The target is a copper binding protein from Sulfolobaceae: MAKIRKLEVEVRNMCCGHCATNVSKSVKEISGVREVDVDLREGLAFISIDEKADMNRVINNIREKITDLGYMVGEIKIIGGV

The starting antibody Fv, with heavy (HC) and light (LC) chains each numbered sequentially, is: VH: QVQLVQSGAEVKKPGSSVKVSCKASGGSLSNVFMSWVRQAPGQGLEYLGWIYPEDDFTKYNEKFKGRVTITADKSTSTAYMELSSLRSEDTAVYYCARYESETEDGEDPGNYWGQGTMVTVSS VL: DVVMTQSPLSLPVTLGQPASISCRSSQSLLYRFGYTYLYWFQQRPGQSPRRLIYKVSNRASGVPDRFSGSGSGTDFTLKISRVEAEDVGVYYCMQGVQGYGTFGQGTKLEIK

In silico complex, binder last:
Amino acid sequence: MAKIRKLEVEVRNMCCGHCATNVSKSVKEISGVREVDVDLREGLAFISIDEKADMNRVINNIREKITDLGYMVGEIKIIGGV
Amino acid sequence: QVQLVQSGAEVKKPGSSVKVSCKASGGSLSNVFMSWVRQAPGQGLEYLGWIYPEDDFTKYNEKFKGRVTITADKSTSTAYMELSSLRSEDTAVYYCARYESETEDGEDPGNYWGQGTMVTVSS
Amino acid sequence: DVVMTQSPLSLPVTLGQPASISCRSSQSLLYRFGYTYLYWFQQRPGQSPRRLIYKVSNRASGVPDRFSGSGSGTDFTLKISRVEAEDVGVYYCMQGVQGYGTFGQGTKLEIK
């Protein structure tokens, strides 16, 4: 099985389920992104990424995709190992 | 298989800095997390932070942000933790740990810990 | 920040008897995609810590099956079905959802 890295992205100003679906679809288009789950209520996107993907590129692309949809990107957390 | 060997014990004065090394043998630092955890005498474990040497991303426990710097050198398979502005409460054993990313189906490929490095801060 | 609270902090146990350690987090440890990021570590006297349990209930490689983990949300338990002398040490729970780990205070297991 492929190894993954995880991000938690704050997304502000999403107003409805349609907004969450658009974020999920747009972020899923980014090369290296495996899964996206958007929690509208918490304003968070949970993103799993192939471990071999360039994290700087992925983060930059996430910011661009979400900003292009008209939403604000807040804090991005990389979830570390234990 | 992988072994983590840390640098030797250190005695430091308050206000100085310490840099502890952690060398991986039998494995590389590619696509792994290198974490640092400390333990004051008779106390519990306290997480300092991690580095992902592949891209040098780091995350620090906010308690230590501004005083802790974690770095790595992939060519020597060695991670480093530097703590500045030392205080007596920084007296502790400092551990490094090597963790691989989880698999997509949630399996844990394993982790490894160094033997620990005692750092004593006293005037 | 997520606060991890263990009980008891001291646990004297008779050889061969079961032991149970509780861990509570101040926030849910359920992460998206269905995983709960709660870990258990063991530190034997004079040794480095080692991971016993990952993601609530999964034993790490080489960990005897007398160790088991359970729980959900904010309440978790580590059980040892039959304590052996080699089990003496301190046990820590840790959360894995904040970008870096946070440990509980530790539970010292001793043979009485």

All structures and binding effects here are computed predictions, and experiments might show otherwise.

The first mutant changes F to R at HC position 57, where the phenyl ring rests against target M55, N56, I59 and I78. With this mutation, the binder is predicted to bind more loosely than the starting design, which remains the incumbent. The arginine still reaches M55 and I78 and hydrogen-bonds to N56, but loses I59. A polar bond seems a poor exchange for a ring on this largely hydrophobic patch.

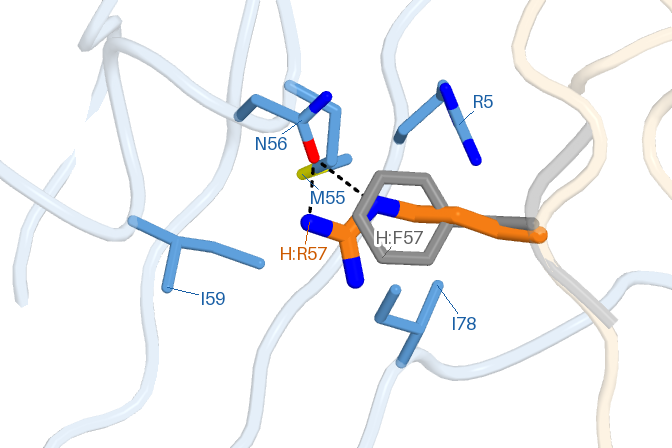
F (gray) to R (orange) at HC position 57, with target M55, N56, I59 and I78 in blue. Throughout, dashed lines are the polar contacts of just the one model drawn; the text follows the consensus of the predictions, so the two can differ.

HC Y52 lies against target R5, and the next mutation is Y to M at this position. The model suggests that it leaves affinity lower than before. Methionine touches R5 and also target M55, but HC F33, Y47 and W50 lose contacts with target G80 and G81. A flexible chain may position this region less well than a rigid ring.

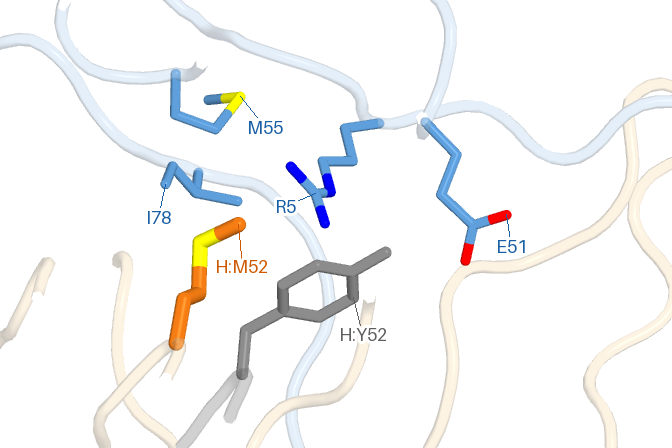
Y to M at HC position 52, with target R5, E51, M55 and I78.

Y to K at LC position 37 replaces a residue that hydrogen-bonds to target K6. There is reason to expect that this makes binding much weaker. No reliable pose emerges, so the new contacts are unknown. Plausibly, the mutation both removes the hydrogen bond and confronts K6 with another positive charge.

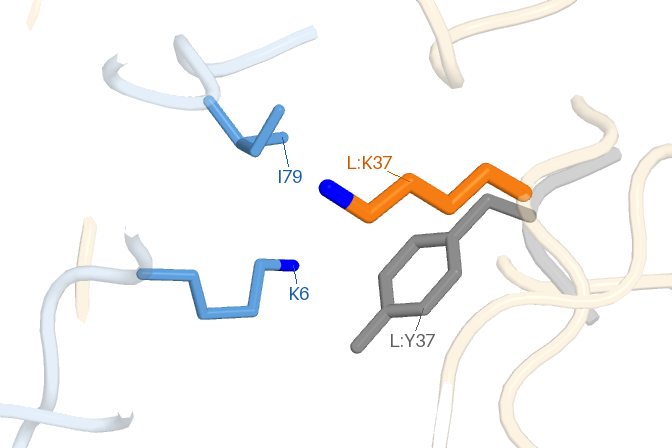
Y to K at LC position 37, overlaid on the incumbent's pose, with target K6 and I79.

LC F33 touches target E35, V36, D37 and F46, and is mutated from F to L. The leucine form is predicted to grip the target about as tightly as the incumbent, which stays. Leucine makes no lasting contact, and several HC contacts rearrange. Either the ring's packing contributes little, or the rearrangement offsets its loss.

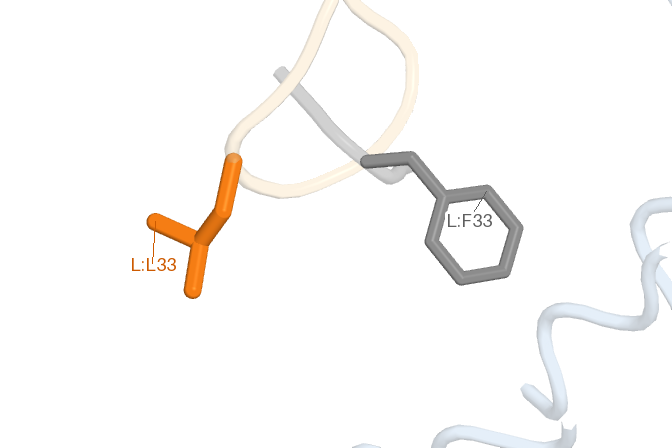
F to L at LC position 33, with the incumbent overlaid on the mutant's pose.

On the other chain, F to L at HC position 33 alters a residue lying against target G80 and G81. Predicted affinity, with the incumbent as reference, decreases sharply. The mutant cannot be placed on the target with confidence. Glycines leave their backbone open to a flat ring, and a branched side chain may cover it poorly.

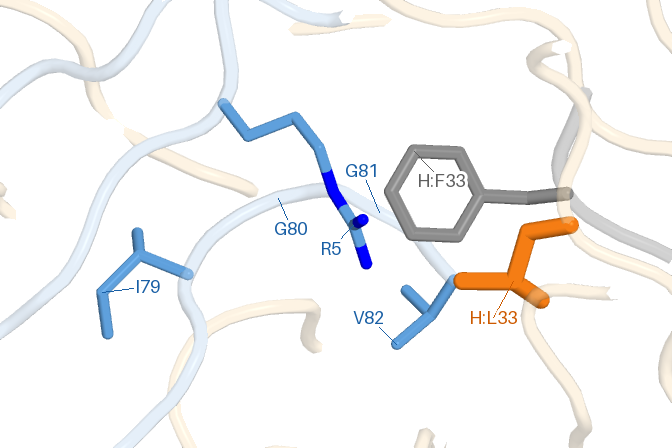
F to L at HC position 33, with target R5 and I79 through V82.

F to I at HC position 33 changes the same contact with target G80 and G81. The model says this greatly weakens the interface. Again it finds no dependable pose. Taken with leucine, the result suggests that hydrophobicity alone is insufficient here and that aromatic shape matters.

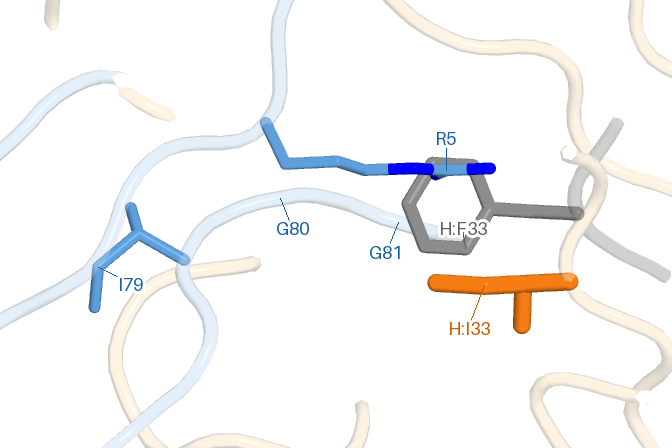
F to I at HC position 33, with target R5, I79, G80 and G81.

W to S at HC position 50 replaces an indole that meets target I78 and G80. This mutant is predicted to bind more loosely. Serine has no stable contact with the target, and HC F33 and Y47 lose contacts with G80 and G81, respectively. The tryptophan's bulk probably helps seat the target's C-terminal tail.

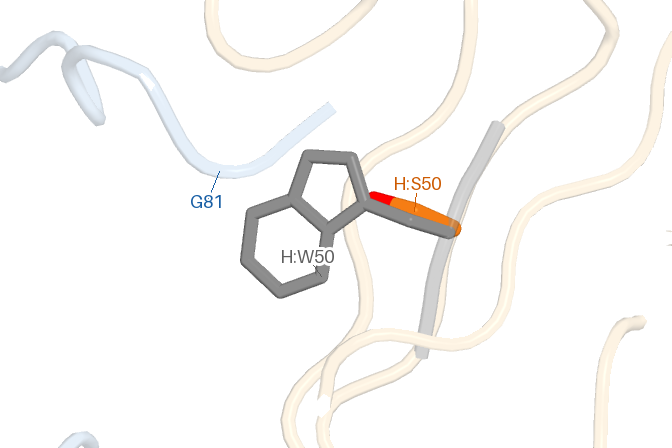
W to S at HC position 50, with the incumbent overlaid on the mutant's pose and target G81 drawn.

HC S101 only grazes target K3, I4, R5 and E51, and is mutated from S to E. The model suggests that affinity ends up far lower than before. There is no trustworthy pose to explain why. Glutamate may be too large for the space or be repelled by E51, despite the basic residues nearby.

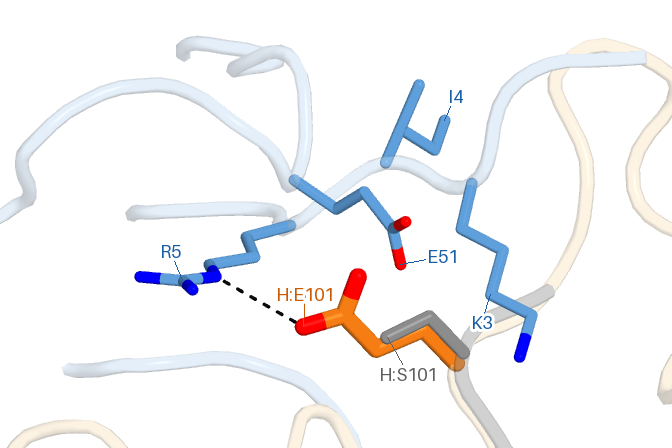
S to E at HC position 101, with target K3, I4, R5 and E51.

F to Y at HC position 33 adds a hydroxyl to the ring beside target G80 and G81. There is reason to expect stronger binding, and this mutant becomes the incumbent. Tyrosine keeps the G81 contact and now touches and hydrogen-bonds to target R5. Among other shifts, HC W50 takes over from HC Y47 in bonding to the G81 backbone, and HC Y52 bonds to the backbone of target E51. The likely advantage is a polar bond gained without giving up the ring.

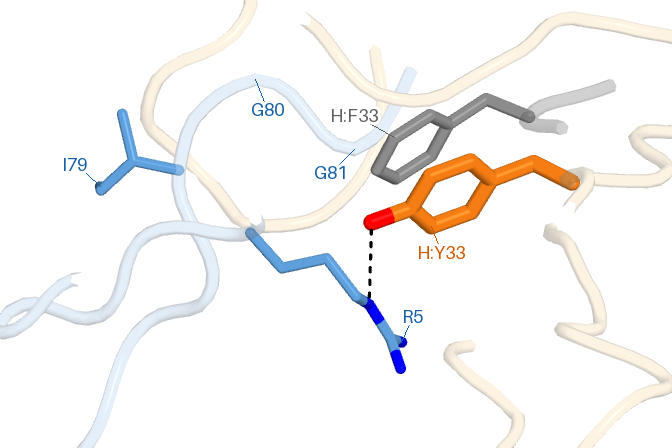
F to Y at HC position 33, with target R5, I79, G80 and G81.

Y to R at HC position 33 replaces the tyrosine that now spans target R5 and G81. The arginine form is predicted to grip far less tightly. It hydrogen-bonds to the backbone of target G80 and G81, but has no contact with R5, and HC W50 loses its bond to G81. The new bonds apparently cannot repay the loss of the ring and the arrival of a positive charge near R5.

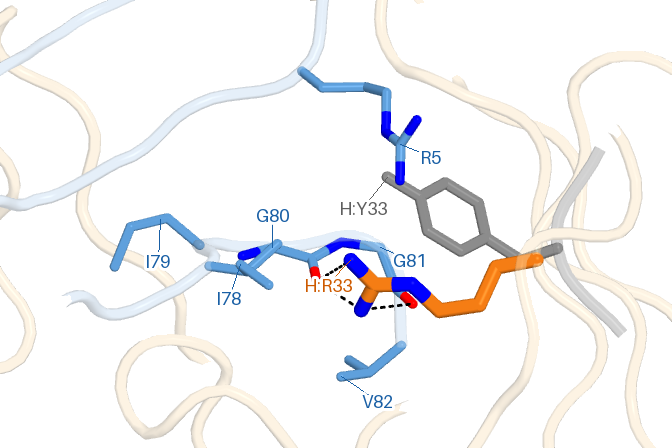
Y to R at HC position 33, with target R5 and I78 through V82.

Y to D at HC position 52 changes a residue that leans on target R5 and bonds to the backbone of target E51. Computed affinity falls steeply relative to the incumbent. The bound arrangement is uncertain. Aspartate could in principle pair with R5, but it is short and brings negative charge toward E51; like methionine, it also lacks an aromatic face.

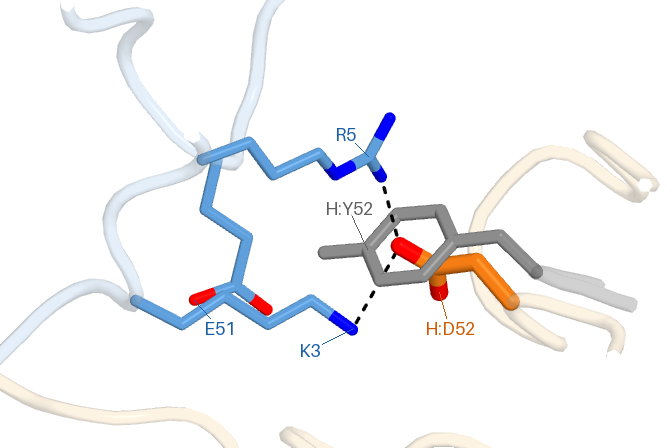
Y to D at HC position 52, with target K3, R5 and E51.

HC D55 forms a salt bridge with target R5 and hydrogen-bonds to the backbone of target M55, while sitting against the like-charged target D54. The mutation here is D to L. According to the model, it severely weakens the interface. No convincing pose is found. Leucine would relieve any repulsion from D54, but can make neither polar interaction, and these presumably matter more.

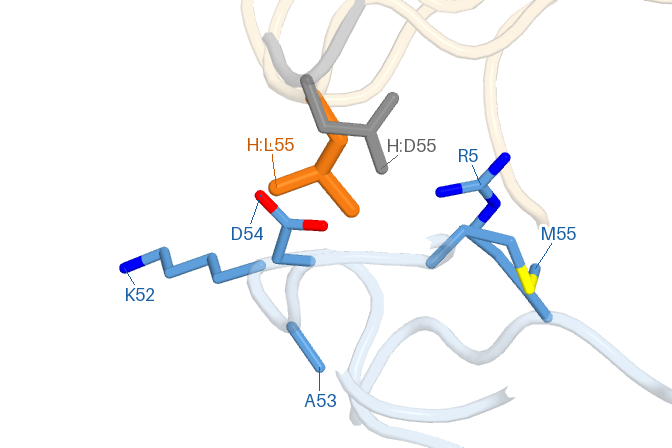
D to L at HC position 55, overlaid on the incumbent's pose, with target R5, D54 and M55.

E to L at HC position 104 replaces a residue that touches target M1, A2 and I4, pairs backbone to backbone with A2, and forms a salt bridge with target R34. The mutant is predicted to bind much like the incumbent and is not carried forward. Leucine preserves everything but the salt bridge. This position therefore seems to work through backbone and packing, with little need for charge.

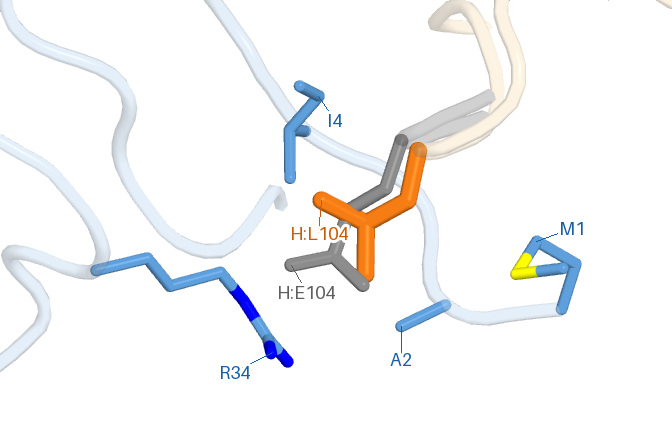
E to L at HC position 104, with target M1, A2, I4 and R34.

In the incumbent, LC F33 touches only target D37, and it is now mutated from F to R. The model suggests that this leaves affinity higher than before, and the mutation joins HC Y33 in a new incumbent. Arginine forms a salt bridge with D37, although HC W50 loses its bond to target G81. Where exchanging one hydrophobic residue for another makes little difference, a complementary charge appears to put the position to use.

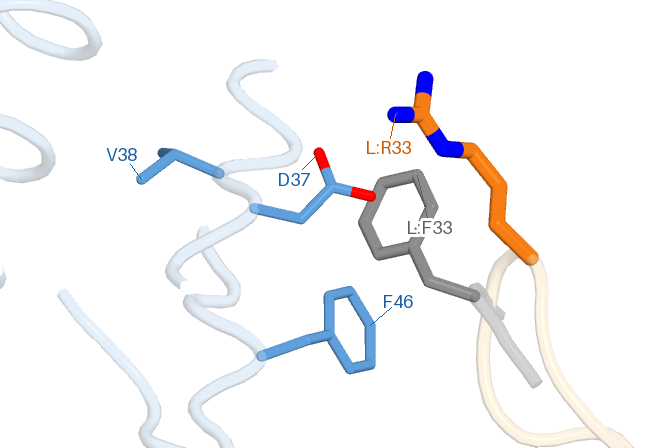
F to R at LC position 33, with target D37, V38 and F46.

Y to L at HC position 33 replaces the ring that hydrogen-bonds to target R5 and rests on target G81. Binding is expected to become much weaker. Leucine touches R5 without bonding to it, and the salt bridges from HC D55 to R5 and from HC E100 to target K3 disappear. The aromatic residue may thus help organize its neighbors as well as make contacts of its own.

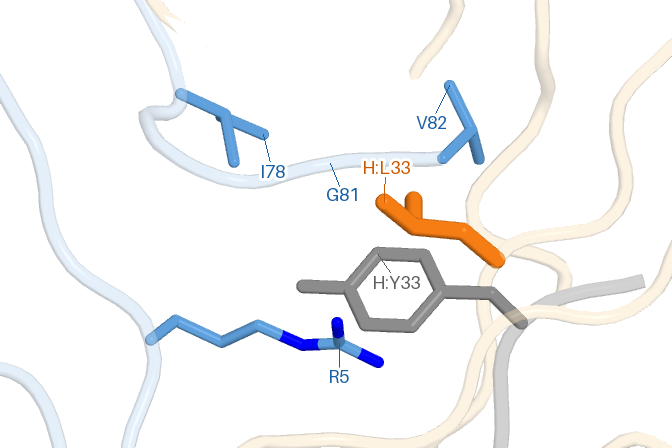
Y to L at HC position 33, with target R5, I78, G81 and V82.

D to R at HC position 55 reverses the charge of the residue that pairs with target R5, adjoins target D54 and bonds to the backbone of target M55. This form is predicted to hold the target far less tightly. Its placement cannot be resolved. Since leucine also fares poorly, losing the carboxylate is the likely common cause, and arginine may add repulsion from R5.

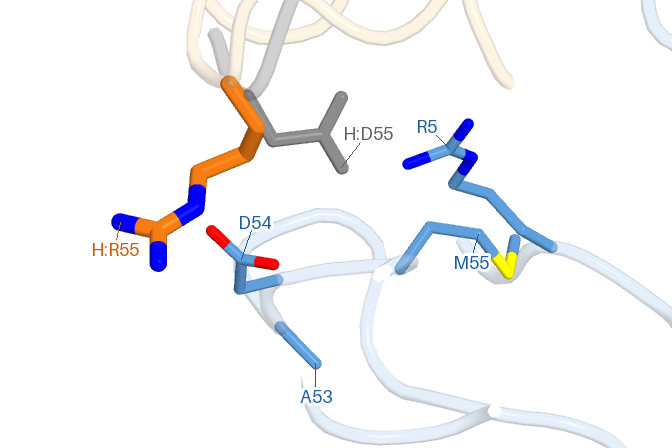
D to R at HC position 55, overlaid on the incumbent's pose, with target R5, D54 and M55.

Y to L at LC position 31 alters a residue nestled among target K6, L7, F46 and I79, with hydrogen bonds to the backbone of target L7 and I47. Modelled affinity decreases relative to the incumbent. Leucine retains only the I79 contact, and LC R32 loses a salt bridge with target D37. Tyrosine's reach and hydroxyl probably both suit this site.

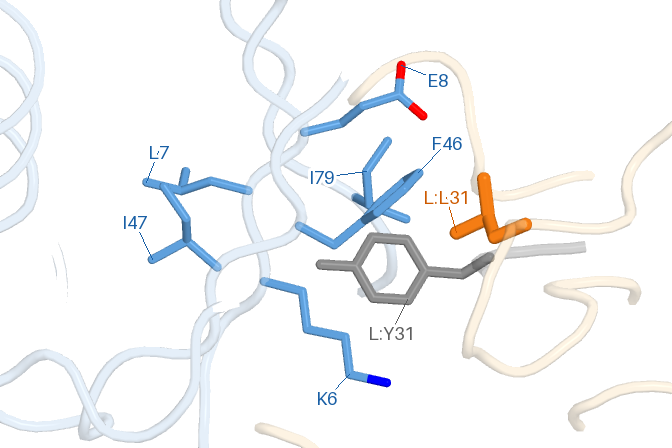
Y to L at LC position 31, with target K6, L7, F46, I47 and I79.

HC Y99 rests against target V82, and is mutated from Y to N. The model says this strengthens the interface, and the mutant becomes the incumbent. Asparagine touches both target G81 and V82 and hydrogen-bonds to the V82 backbone, while HC E104 loses contact with target M1. A compact amide seems to match the exposed end of the chain better than a bulky ring.

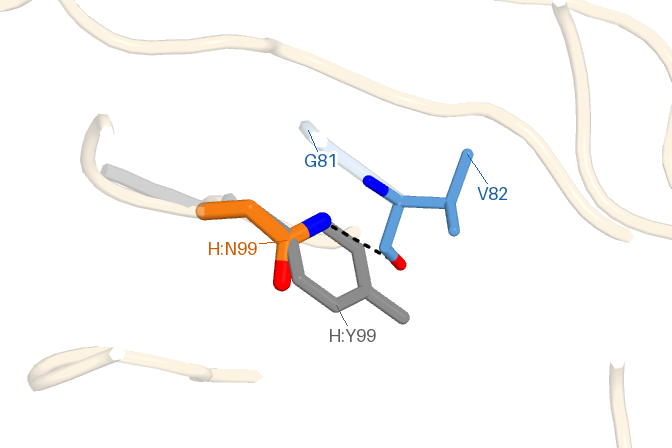
Y to N at HC position 99, with target G81 and V82.

The best design overall combines F to Y at HC position 33, Y to N at HC position 99 and F to R at LC position 33. It is predicted to bind far better than the starting design, and its interface is modelled with confidence.

Its sequence is: VH: QVQLVQSGAEVKKPGSSVKVSCKASGGSLSNVYMSWVRQAPGQGLEYLGWIYPEDDFTKYNEKFKGRVTITADKSTSTAYMELSSLRSEDTAVYYCARNESETEDGEDPGNYWGQGTMVTVSS VL: DVVMTQSPLSLPVTLGQPASISCRSSQSLLYRRGYTYLYWFQQRPGQSPRRLIYKVSNRASGVPDRFSGSGSGTDFTLKISRVEAEDVGVYYCMQGVQGYGTFGQGTKLEIK

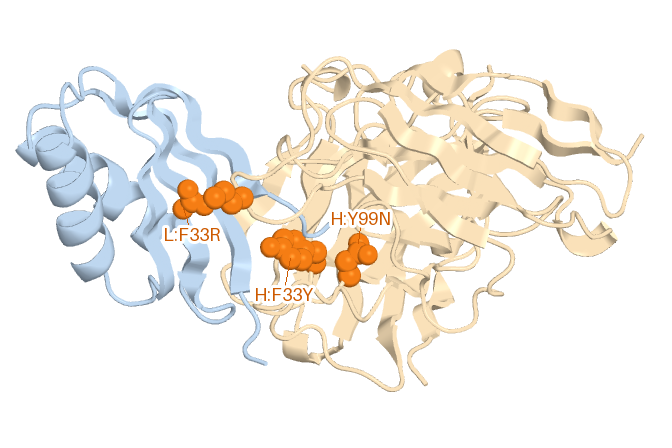
The final complex, with the target in pale blue, the binder in pale orange and the side chains that differ from the start as orange spheres.

The predictions favor a binder that surrounds target R5 and holds the tail from target I78 to V82. Around R5, this means an aromatic residue at HC position 33, preferably tyrosine, together with HC Y52 and the carboxylate of HC D55. The tail favors the bulk of HC W50 and a small hydrogen-bonding side chain such as HC N99, while the adjoining hydrophobic patch favors HC F57. Near target K6, tyrosines are preferred at LC positions 31 and 37, and target D37 is best met by arginine at LC position 33. HC position 104 accepts either glutamate or leucine, with its backbone pairing intact.

The predictions disfavor aliphatic residues at HC position 33, positive charge beside target R5 or K6, aspartate or methionine at HC position 52, and glutamate in place of the small HC S101. A new hydrogen bond does not by itself ensure a gain, as arginine at HC positions 33 and 57 shows. The favored mutations add a well-matched polar interaction while keeping most of the surrounding packing.